Interviewer: What is the target, and where does the binder sit?

Designer: It is a small cysteine-rich domain protein. Our nanobody is modelled against a patch of loops, with some strand and helix residues. Every structure and every verdict on binding here is computed, not measured.

Interviewer: The target sequence is: MVNTTTENYKFFQHKNCEFFPCHKTNKPEDFNCLFCYCPLYALGDKCGGNFQYTDTGFKDCTNCMFPHVRNNYDKILERYQDIIAVAARNSEKK

The starting nanobody is: DVQLVESGGGLVQPGGSLRLSCAYSGSTFGIIRMDWYRQAPGKERELVAGIIFLGGYYADSTNYADSVKGRFTISRDSAKNTVYLQMNSLKPEDTAVYYCNAIRMIHHRVLHYWGQGTQVTVSS

Predicted complex (target, then binder):
Amino acid sequence: MVNTTTENYKFFQHKNCEFFPCHKTNKPEDFNCLFCYCPLYALGDKCGGNFQYTDTGFKDCTNCMFPHVRNNYDKILERYQDIIAVAARNSEKK
Amino acid sequence: DVQLVESGGGLVQPGGSLRLSCAYSGSTFGIIRMDWYRQAPGKERELVAGIIFLGGYYADSTNYADSVKGRFTISRDSAKNTVYLQMNSLKPEDTAVYYCNAIRMIHHRVLHYWGQGTQVTVSS
């Protein structure tokens, strides 16, 4: 029986994307597209990534490789409780 | 790529009005904000007005520099892919080259695009 225990859910490359790789990298073969729209974005300045705010207040993640590093999948999932907290606060507003 | 073309500039007397247009084309998906900037000779380029593109269920959000608030109105017509700056009660100090700027966000990356500018001259 072939061992089907894999972790393919942790990595994805969208090689046909017109922007691939959408961040500068020396290792394009390890560039992860799975978190292309990083789930930590909504945490603002608490996201732990490498960001800058534009003059008009938009968070710019052009230089942030954190969600694109192949081995950072688990690190992103460790922040799930922070994401839940933001969503809960938004649901309590009326 | 996004292309921006401004029009509507010209010579007007103090107290007059002009409407500037900025037509945007090309890869326009992901444009989240468009701004009007102006630059007078020998001065730094300054933000005049901005409009944040909100989805079809929400009204767009606008903001203005204090020096133009109440006199200038930014708006857009999404069917024509055009943003407008209605300038009323014009003053000599409004004389400048006016530039359209678009902010496009793709994958949380911010991309800036600029038009060529259009001259506005307010002189008696």
């Amino acid at each position: 029986m072939v061992n089907t225990t894999t972790e393919n859910y942790k990595f994805f490359q969208h090689k046909n994307c017109e922007f691939f790789p959408c961040h500068k990298t020396n290792k394009p073969e390890d560039f992860n597209c799975l978190f292309c729209y990083c789930p930590l974005y909504a945490l603002g300045d608490k996201c732990g990534g490498n960001f800058q705010y534009t003059d008009t207040g938009f968070k710019d993640c052009t230089n942030c490789m954190f969600p694109h590093v192949r081995n950072n999948y688990d690190k992103i999932l460790e922040r799930y409780q922070d994401i839940i907290a933001v969503a809960a606060r938004n649901s309590e507003k009326k | 790529d996004v292309q921006l073309v401004e029009s509507g500039g010209g010579l007007v007397q103090p107290g007059g009005s002009l409407r500037l247009s900025c037509a945007y084309s090309g890869s326009t998906f992901g444009i989240i904000r468009m701004d009007w900037y102006r630059q007078a000779p020998g001065k730094e380029r300054e933000l005049v007005a901005g409009i944040i593109f909100l989805g079809g269920y929400y009204a767009d959000s606008t903001n203005y520099a204090d020096s133009v608030k109440g006199r200038f109105t930014i708006s857009r017509d999404s069917a024509k892919n055009t943003v407008y700056l209605q300038m009323n009660s014009l003053k000599p100090e409004d004389t400048a080259v006016y530039y359209c700027n678009a902010i496009r966000m793709i994958h949380h990356r911010v991309l800036h695009y600029w038009g060529q500018g259009t001259q506005v001259t307010v002189s008696s």

How do we count and compare?

Designer: Numbering runs sequentially along each chain, not by an antibody scheme. Each candidate is compared with the parent, the best design so far.

Interviewer: Binder Ile32 in CDR1 touches target Phe58. Binder His108 in CDR3 lies against target Tyr37, Cys38, Tyr41 and Cys61, with a backbone-to-backbone hydrogen bond to Cys61. Is Ile32→Val with His108→Met an upgrade?

Designer: No, a predicted downgrade, with no reliable pose. Valine is shorter and methionine has no ring, so either could weaken the packing.

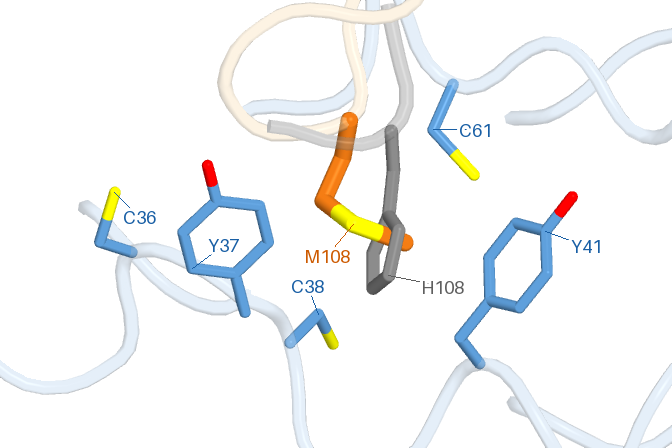
His108→Met near target Tyr37, Cys38, Tyr41 and Cys61, with the old side chain gray, the new one orange and target residues blue. Here and below, any dashes link polar atoms that lie close in one sampled model; the description keeps to bonds found in a majority of the models.

Interviewer: In CDR3, Arg109 touches target Cys22 and His23 and hydrogen-bonds to the Cys22 backbone. Val110 touches target Thr54 and Asp60, and its backbone bonds to Asp60. Would Arg109→Ser with Val110→Phe make a stronger or weaker candidate?

Designer: Weaker, the prediction suggests, and its placement is uncertain. Serine may lack the reach, or phenylalanine may crowd its neighbours.

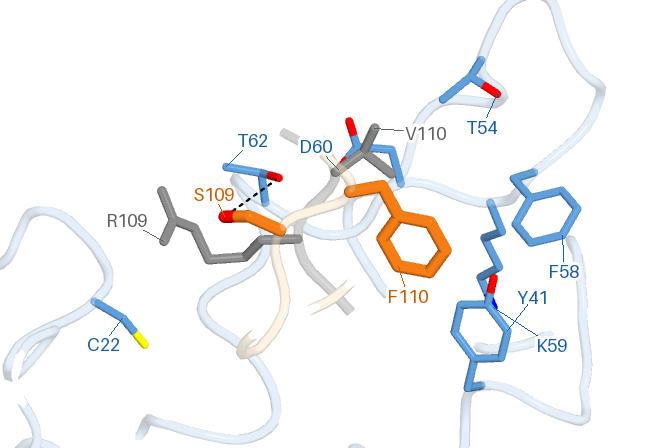
Arg109→Ser and Val110→Phe near target Cys22, Thr54 and Asp60.

Interviewer: Could Arg109→Tyr alone, at that contact with target Cys22 and His23, give a tighter hold?

Designer: No, a looser predicted hold, without a dependable pose. Arginine's long, flexible side chain probably reaches the target backbone in a way a rigid ring cannot.

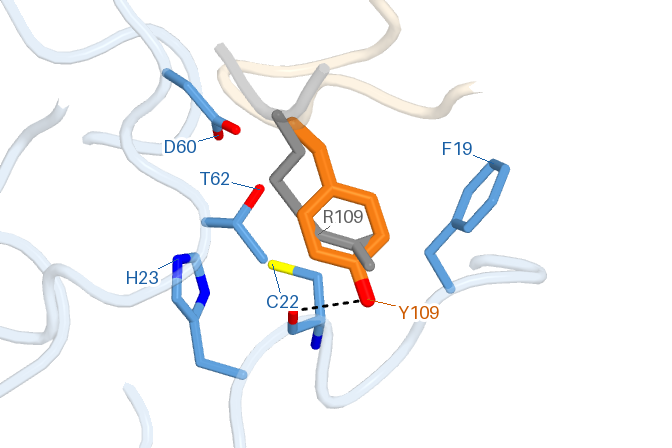
Arg109→Tyr near target Cys22 and His23.

Interviewer: If we introduce Ile32→Thr, where the binder rests on target Phe58, should we expect improvement?

Designer: No, expect a decline. The modelled complex is too uncertain to read, but a smaller, polar side chain plausibly covers a phenyl ring less well.

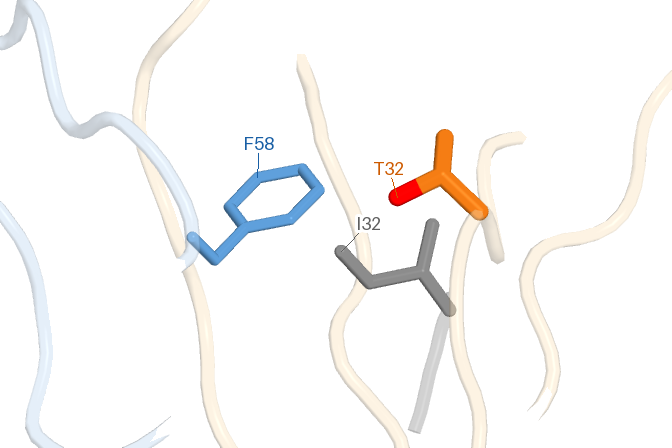
Ile32→Thr beside target Phe58.

Interviewer: If we make Val110→Lys, at the contact with target Thr54 and Asp60, do we lose affinity?

Designer: Yes, predicted affinity falls, and no clear pose emerges. A positive charge near aspartate sounds attractive, but valine's compact shape may matter more.

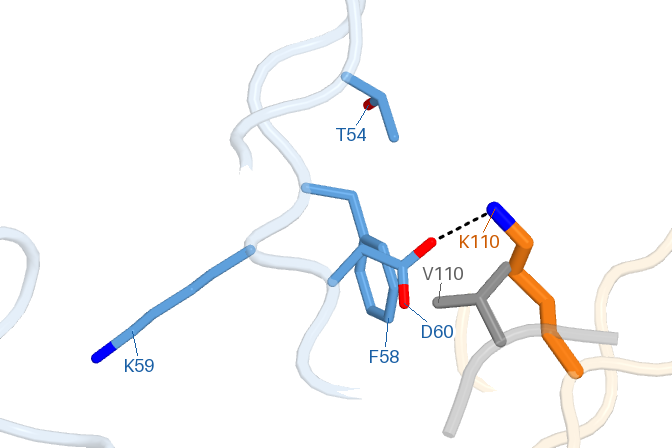
Val110→Lys near target Thr54 and Asp60.

Interviewer: CDR3's Ile103 grazes target Thr56. What is the net effect of Ile103→Leu together with Arg109→Pro, at the bond to target Cys22?

Designer: A net loss in predicted binding, with no trustworthy placement. I suspect proline, which removes a hydrogen-bonding side chain and constrains the loop, but the pair doesn't isolate it.

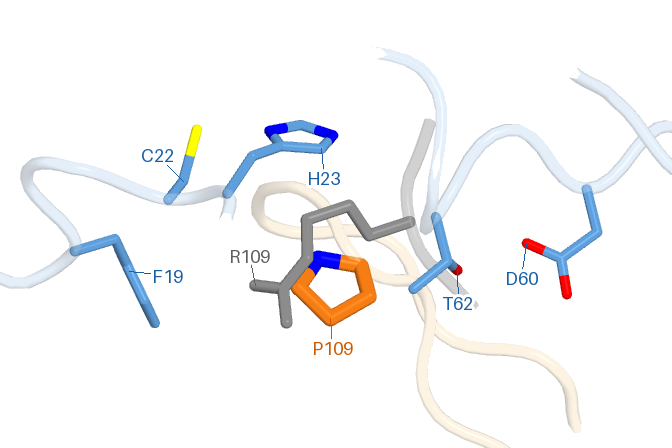
Arg109→Pro near target Cys22 and His23.

Interviewer: CDR3's Met105 only brushes target Tyr41, Phe58 and Lys59, while His108 sits by target Tyr37 and Tyr41. Is Met105→Phe with His108→Trp an upgrade?

Designer: No, a computed downgrade, and the pose is unresolved. Two bulkier side chains near target Tyr41 may be more than the space allows.

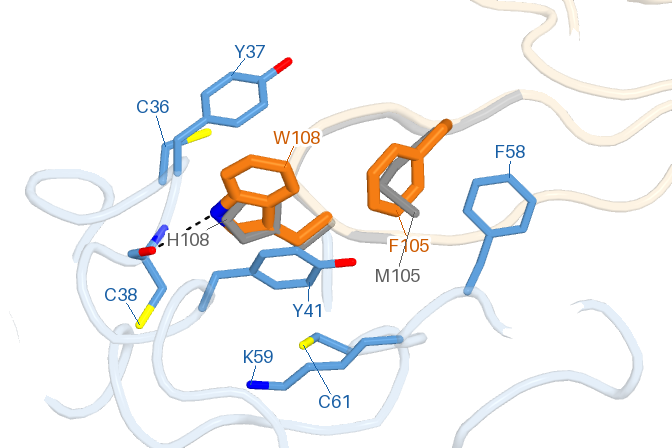
Met105→Phe and His108→Trp near target Tyr37, Tyr41 and Phe58.

Interviewer: Next is Ile32→Val, at target Phe58, with Asp35→Tyr, at a CDR1 residue that scarcely meets target Thr56. Stronger or weaker?

Designer: Weaker in the prediction, with no convincing pose. Both candidates carrying Val32 fare worse, though each has another replacement that could be responsible.

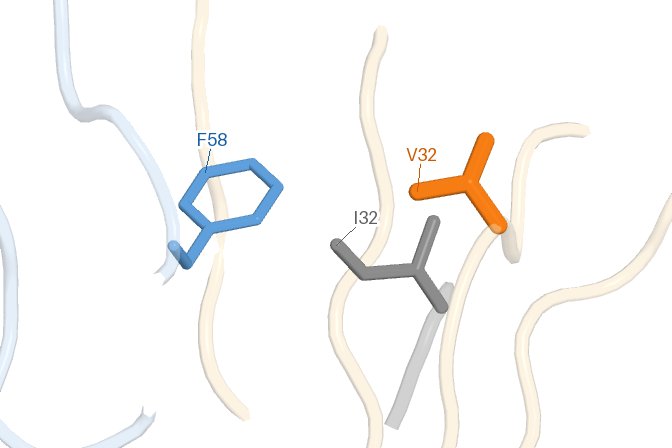
Ile32→Val beside target Phe58.

Interviewer: CDR3's Ile106 rests on target Phe19. Could Ile106→Phe, with Met105→Phe at its light contact with target Tyr41, Phe58 and Lys59, tighten the hold?

Designer: No, the predicted hold is looser and the placement unreliable. Adjacent rings might disturb the loop's fit, but I can't separate their effects.

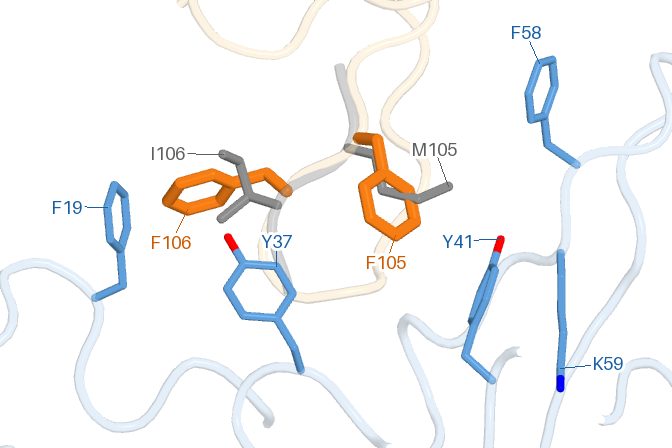
Met105→Phe and Ile106→Phe near target Phe19, Tyr41 and Phe58.

Interviewer: If we introduce His108→Tyr, among target Tyr37, Cys38, Tyr41 and Cys61, should we expect improvement?

Designer: Yes, improvement is expected, and this becomes the parent. Tyr108 touches the same four residues and keeps the backbone bond to Cys61. With the partners unchanged, I infer that its somewhat larger ring fits this aromatic, sulfur-rich surface better.

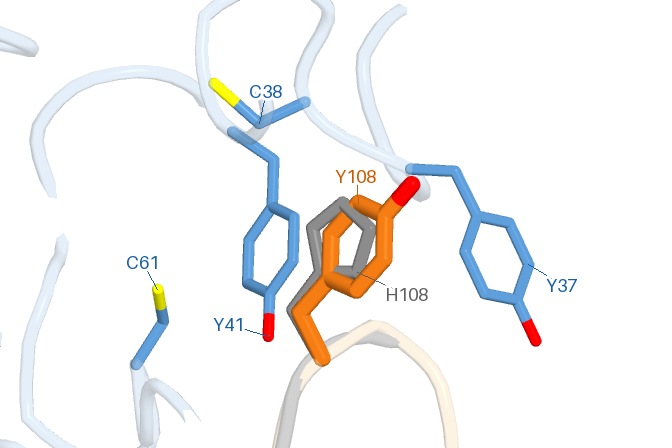
His108→Tyr among target Tyr37, Cys38, Tyr41 and Cys61.

Interviewer: If we make Ile106→Val, where the binder meets target Phe19, do we lose affinity?

Designer: No, predicted affinity is kept. Valine still reaches Phe19, so the extra carbon seems dispensable. With no gain, the parent keeps Ile106.

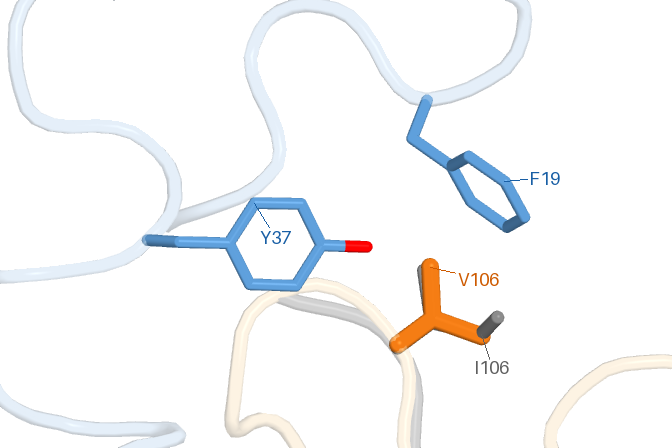
Ile106→Val near target Phe19 and Tyr37.

Interviewer: What is the net effect of Tyr108→Ser, at the ring lying against target Tyr37, Cys38, Tyr41 and Cys61?

Designer: A large net loss in predicted binding, and no credible pose. Serine has a hydroxyl and could offer the same backbone bond, so the ring's packing is probably what counts.

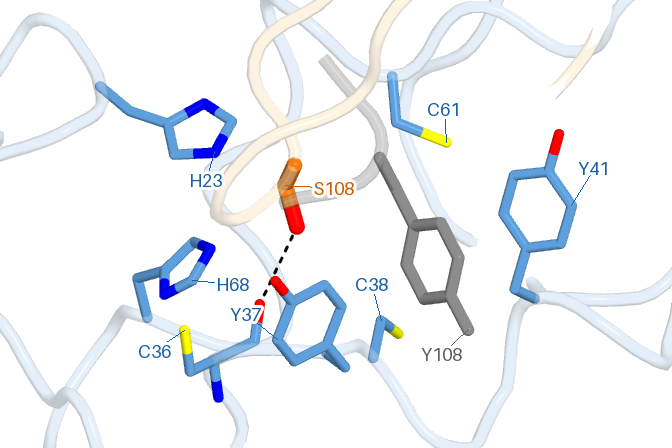
Tyr108→Ser near target Tyr37, Cys38, Tyr41 and Cys61.

Interviewer: His112 in CDR3 makes only a glancing contact with target Thr54. Is His112→Thr an upgrade?

Designer: No, more of a predicted sidegrade. Threonine has no persistent target contact, which suggests the histidine contributes little. The parent stays.

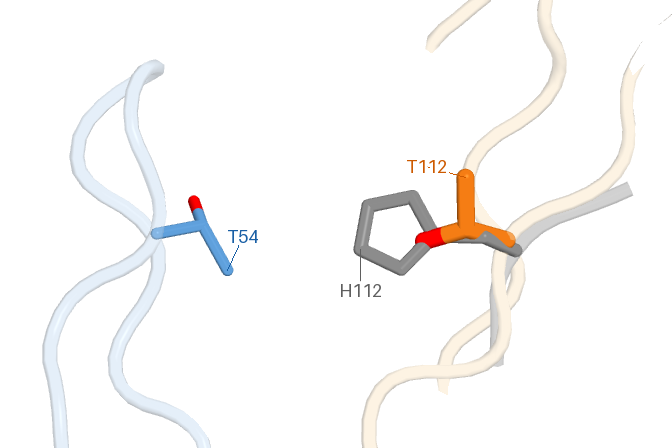
His112→Thr near target Thr54.

Interviewer: CDR1's Arg33 lies against target Thr56 and Phe58, and Ile103 grazes Thr56. Would Arg33→Gly with Ile103→Leu be stronger or weaker?

Designer: Stronger, the prediction suggests, and both carry forward. Gly33 has no lasting contact, but Leu103 packs against target Thr54 and Phe58. The binder's framework joins in: its own Tyr37 hydrogen-bonds to target Asp55, and its Leu47 meets target Thr56. Binder His107 loses touch with target Phe19.

Removing arginine may let this stretch of the target settle closer, though neither replacement earns the credit alone. Leu103 can evidently be accommodated, which adds to my suspicion of Pro109 in the earlier pair.

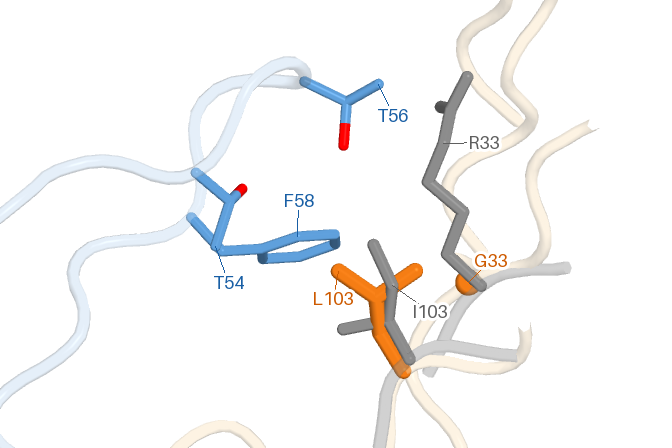
Arg33→Gly and Ile103→Leu near target Thr54, Thr56 and Phe58.

Interviewer: Ile52 in CDR2 touches target Phe58. Could Ile52→Asn give a tighter hold?

Designer: Yes, a tighter predicted hold, making this the parent. Asn52 still touches Phe58 and adds hydrogen bonds to the backbone and side chain of target Thr56. An amide can both donate and accept such bonds, while isoleucine's side chain does neither. That apparently outweighs losing the bond from binder His107's backbone to target Tyr37.

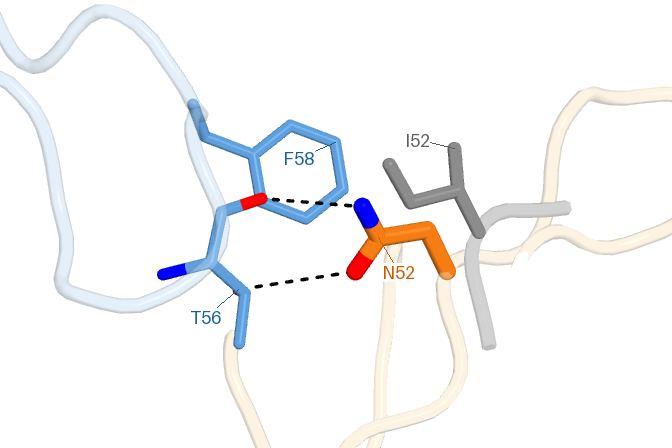
Ile52→Asn beside target Thr56 and Phe58.

Interviewer: Neither Thr28 in CDR1 nor Phe53 in CDR2 regularly touches the target. With Thr28→Ile and Phe53→Leu, should we expect improvement?

Designer: No, expect no meaningful change. Neither new side chain engages the target, which probably explains it, and neither is kept.

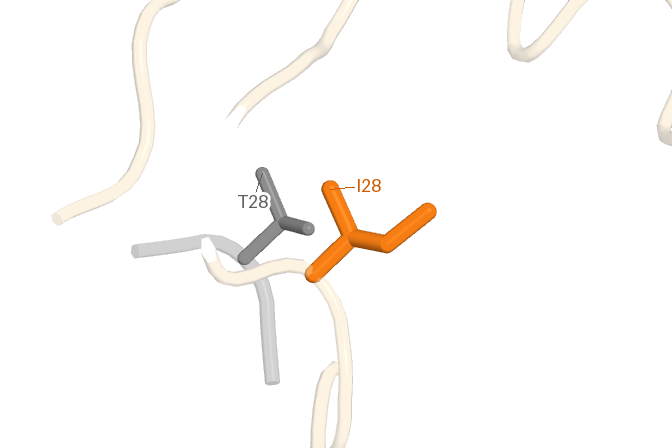
Thr28→Ile, with no target residue close enough to draw.

Interviewer: Ile32 rests on target Phe58, and CDR3's His107 on target Cys36 and Tyr37. If we make Ile32→Leu and His107→Trp, do we lose affinity?

Designer: Yes, predicted affinity falls sharply. Both new residues keep those partners, but binder Arg109 loses target His23, and Val110 loses its backbone bond to target Asp60. Tryptophan's bulk may displace CDR3, although leucine could share the blame.

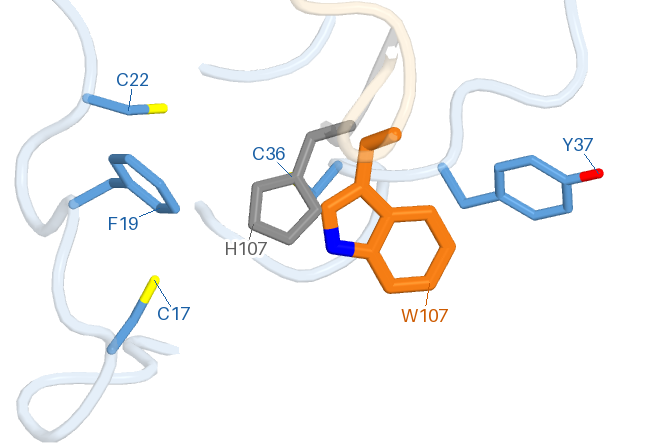
His107→Trp near target Phe19, Cys36 and Tyr37.

Interviewer: Which design comes out best overall?

Designer: The one carrying Arg33→Gly, Ile52→Asn, Ile103→Leu and His108→Tyr. It is predicted to bind far better than the start, with moderate confidence in the modelled interface.

Its sequence is: DVQLVESGGGLVQPGGSLRLSCAYSGSTFGIIGMDWYRQAPGKERELVAGINFLGGYYADSTNYADSVKGRFTISRDSAKNTVYLQMNSLKPEDTAVYYCNALRMIHYRVLHYWGQGTQVTVSS

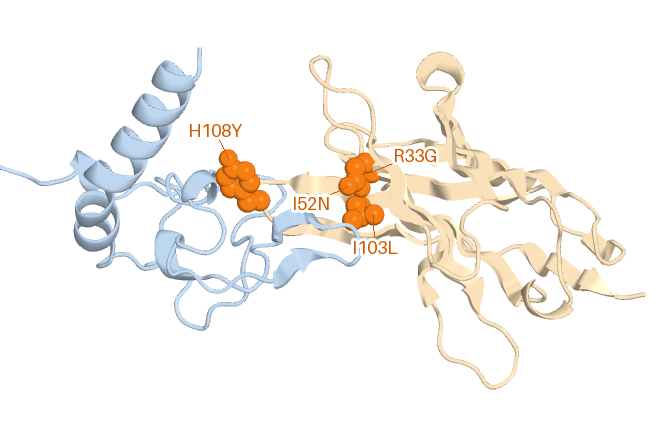
The whole final complex, with the target pale blue, the binder pale orange and side chains that differ from the start as orange spheres.

Interviewer: So what does this target want from a binder?

Designer: The predictions favor a CDR3 with tyrosine at 108, packed against target Tyr37, Cys38, Tyr41 and Cys61 and paired with the Cys61 backbone. Beside it, they favor arginine at 109 reaching the target Cys22 backbone, and compact valine at 110 against target Thr54 and Asp60. Histidine at 107 covers target Cys36 and Tyr37, and either isoleucine or valine at 106 serves for target Phe19.

Around target Phe58, they favor hydrophobic Ile32 and Leu103, the latter together with Gly33, which may leave room for the framework to reach target Asp55 and Thr56. Asparagine at 52 supplies polar partners for Thr56.

They argue against serine at 108, threonine at 32, tyrosine at 109 and lysine at 110. Bulkier aromatics at 105 through 107, or tryptophan at 108, also look risky, though that evidence comes only from paired replacements.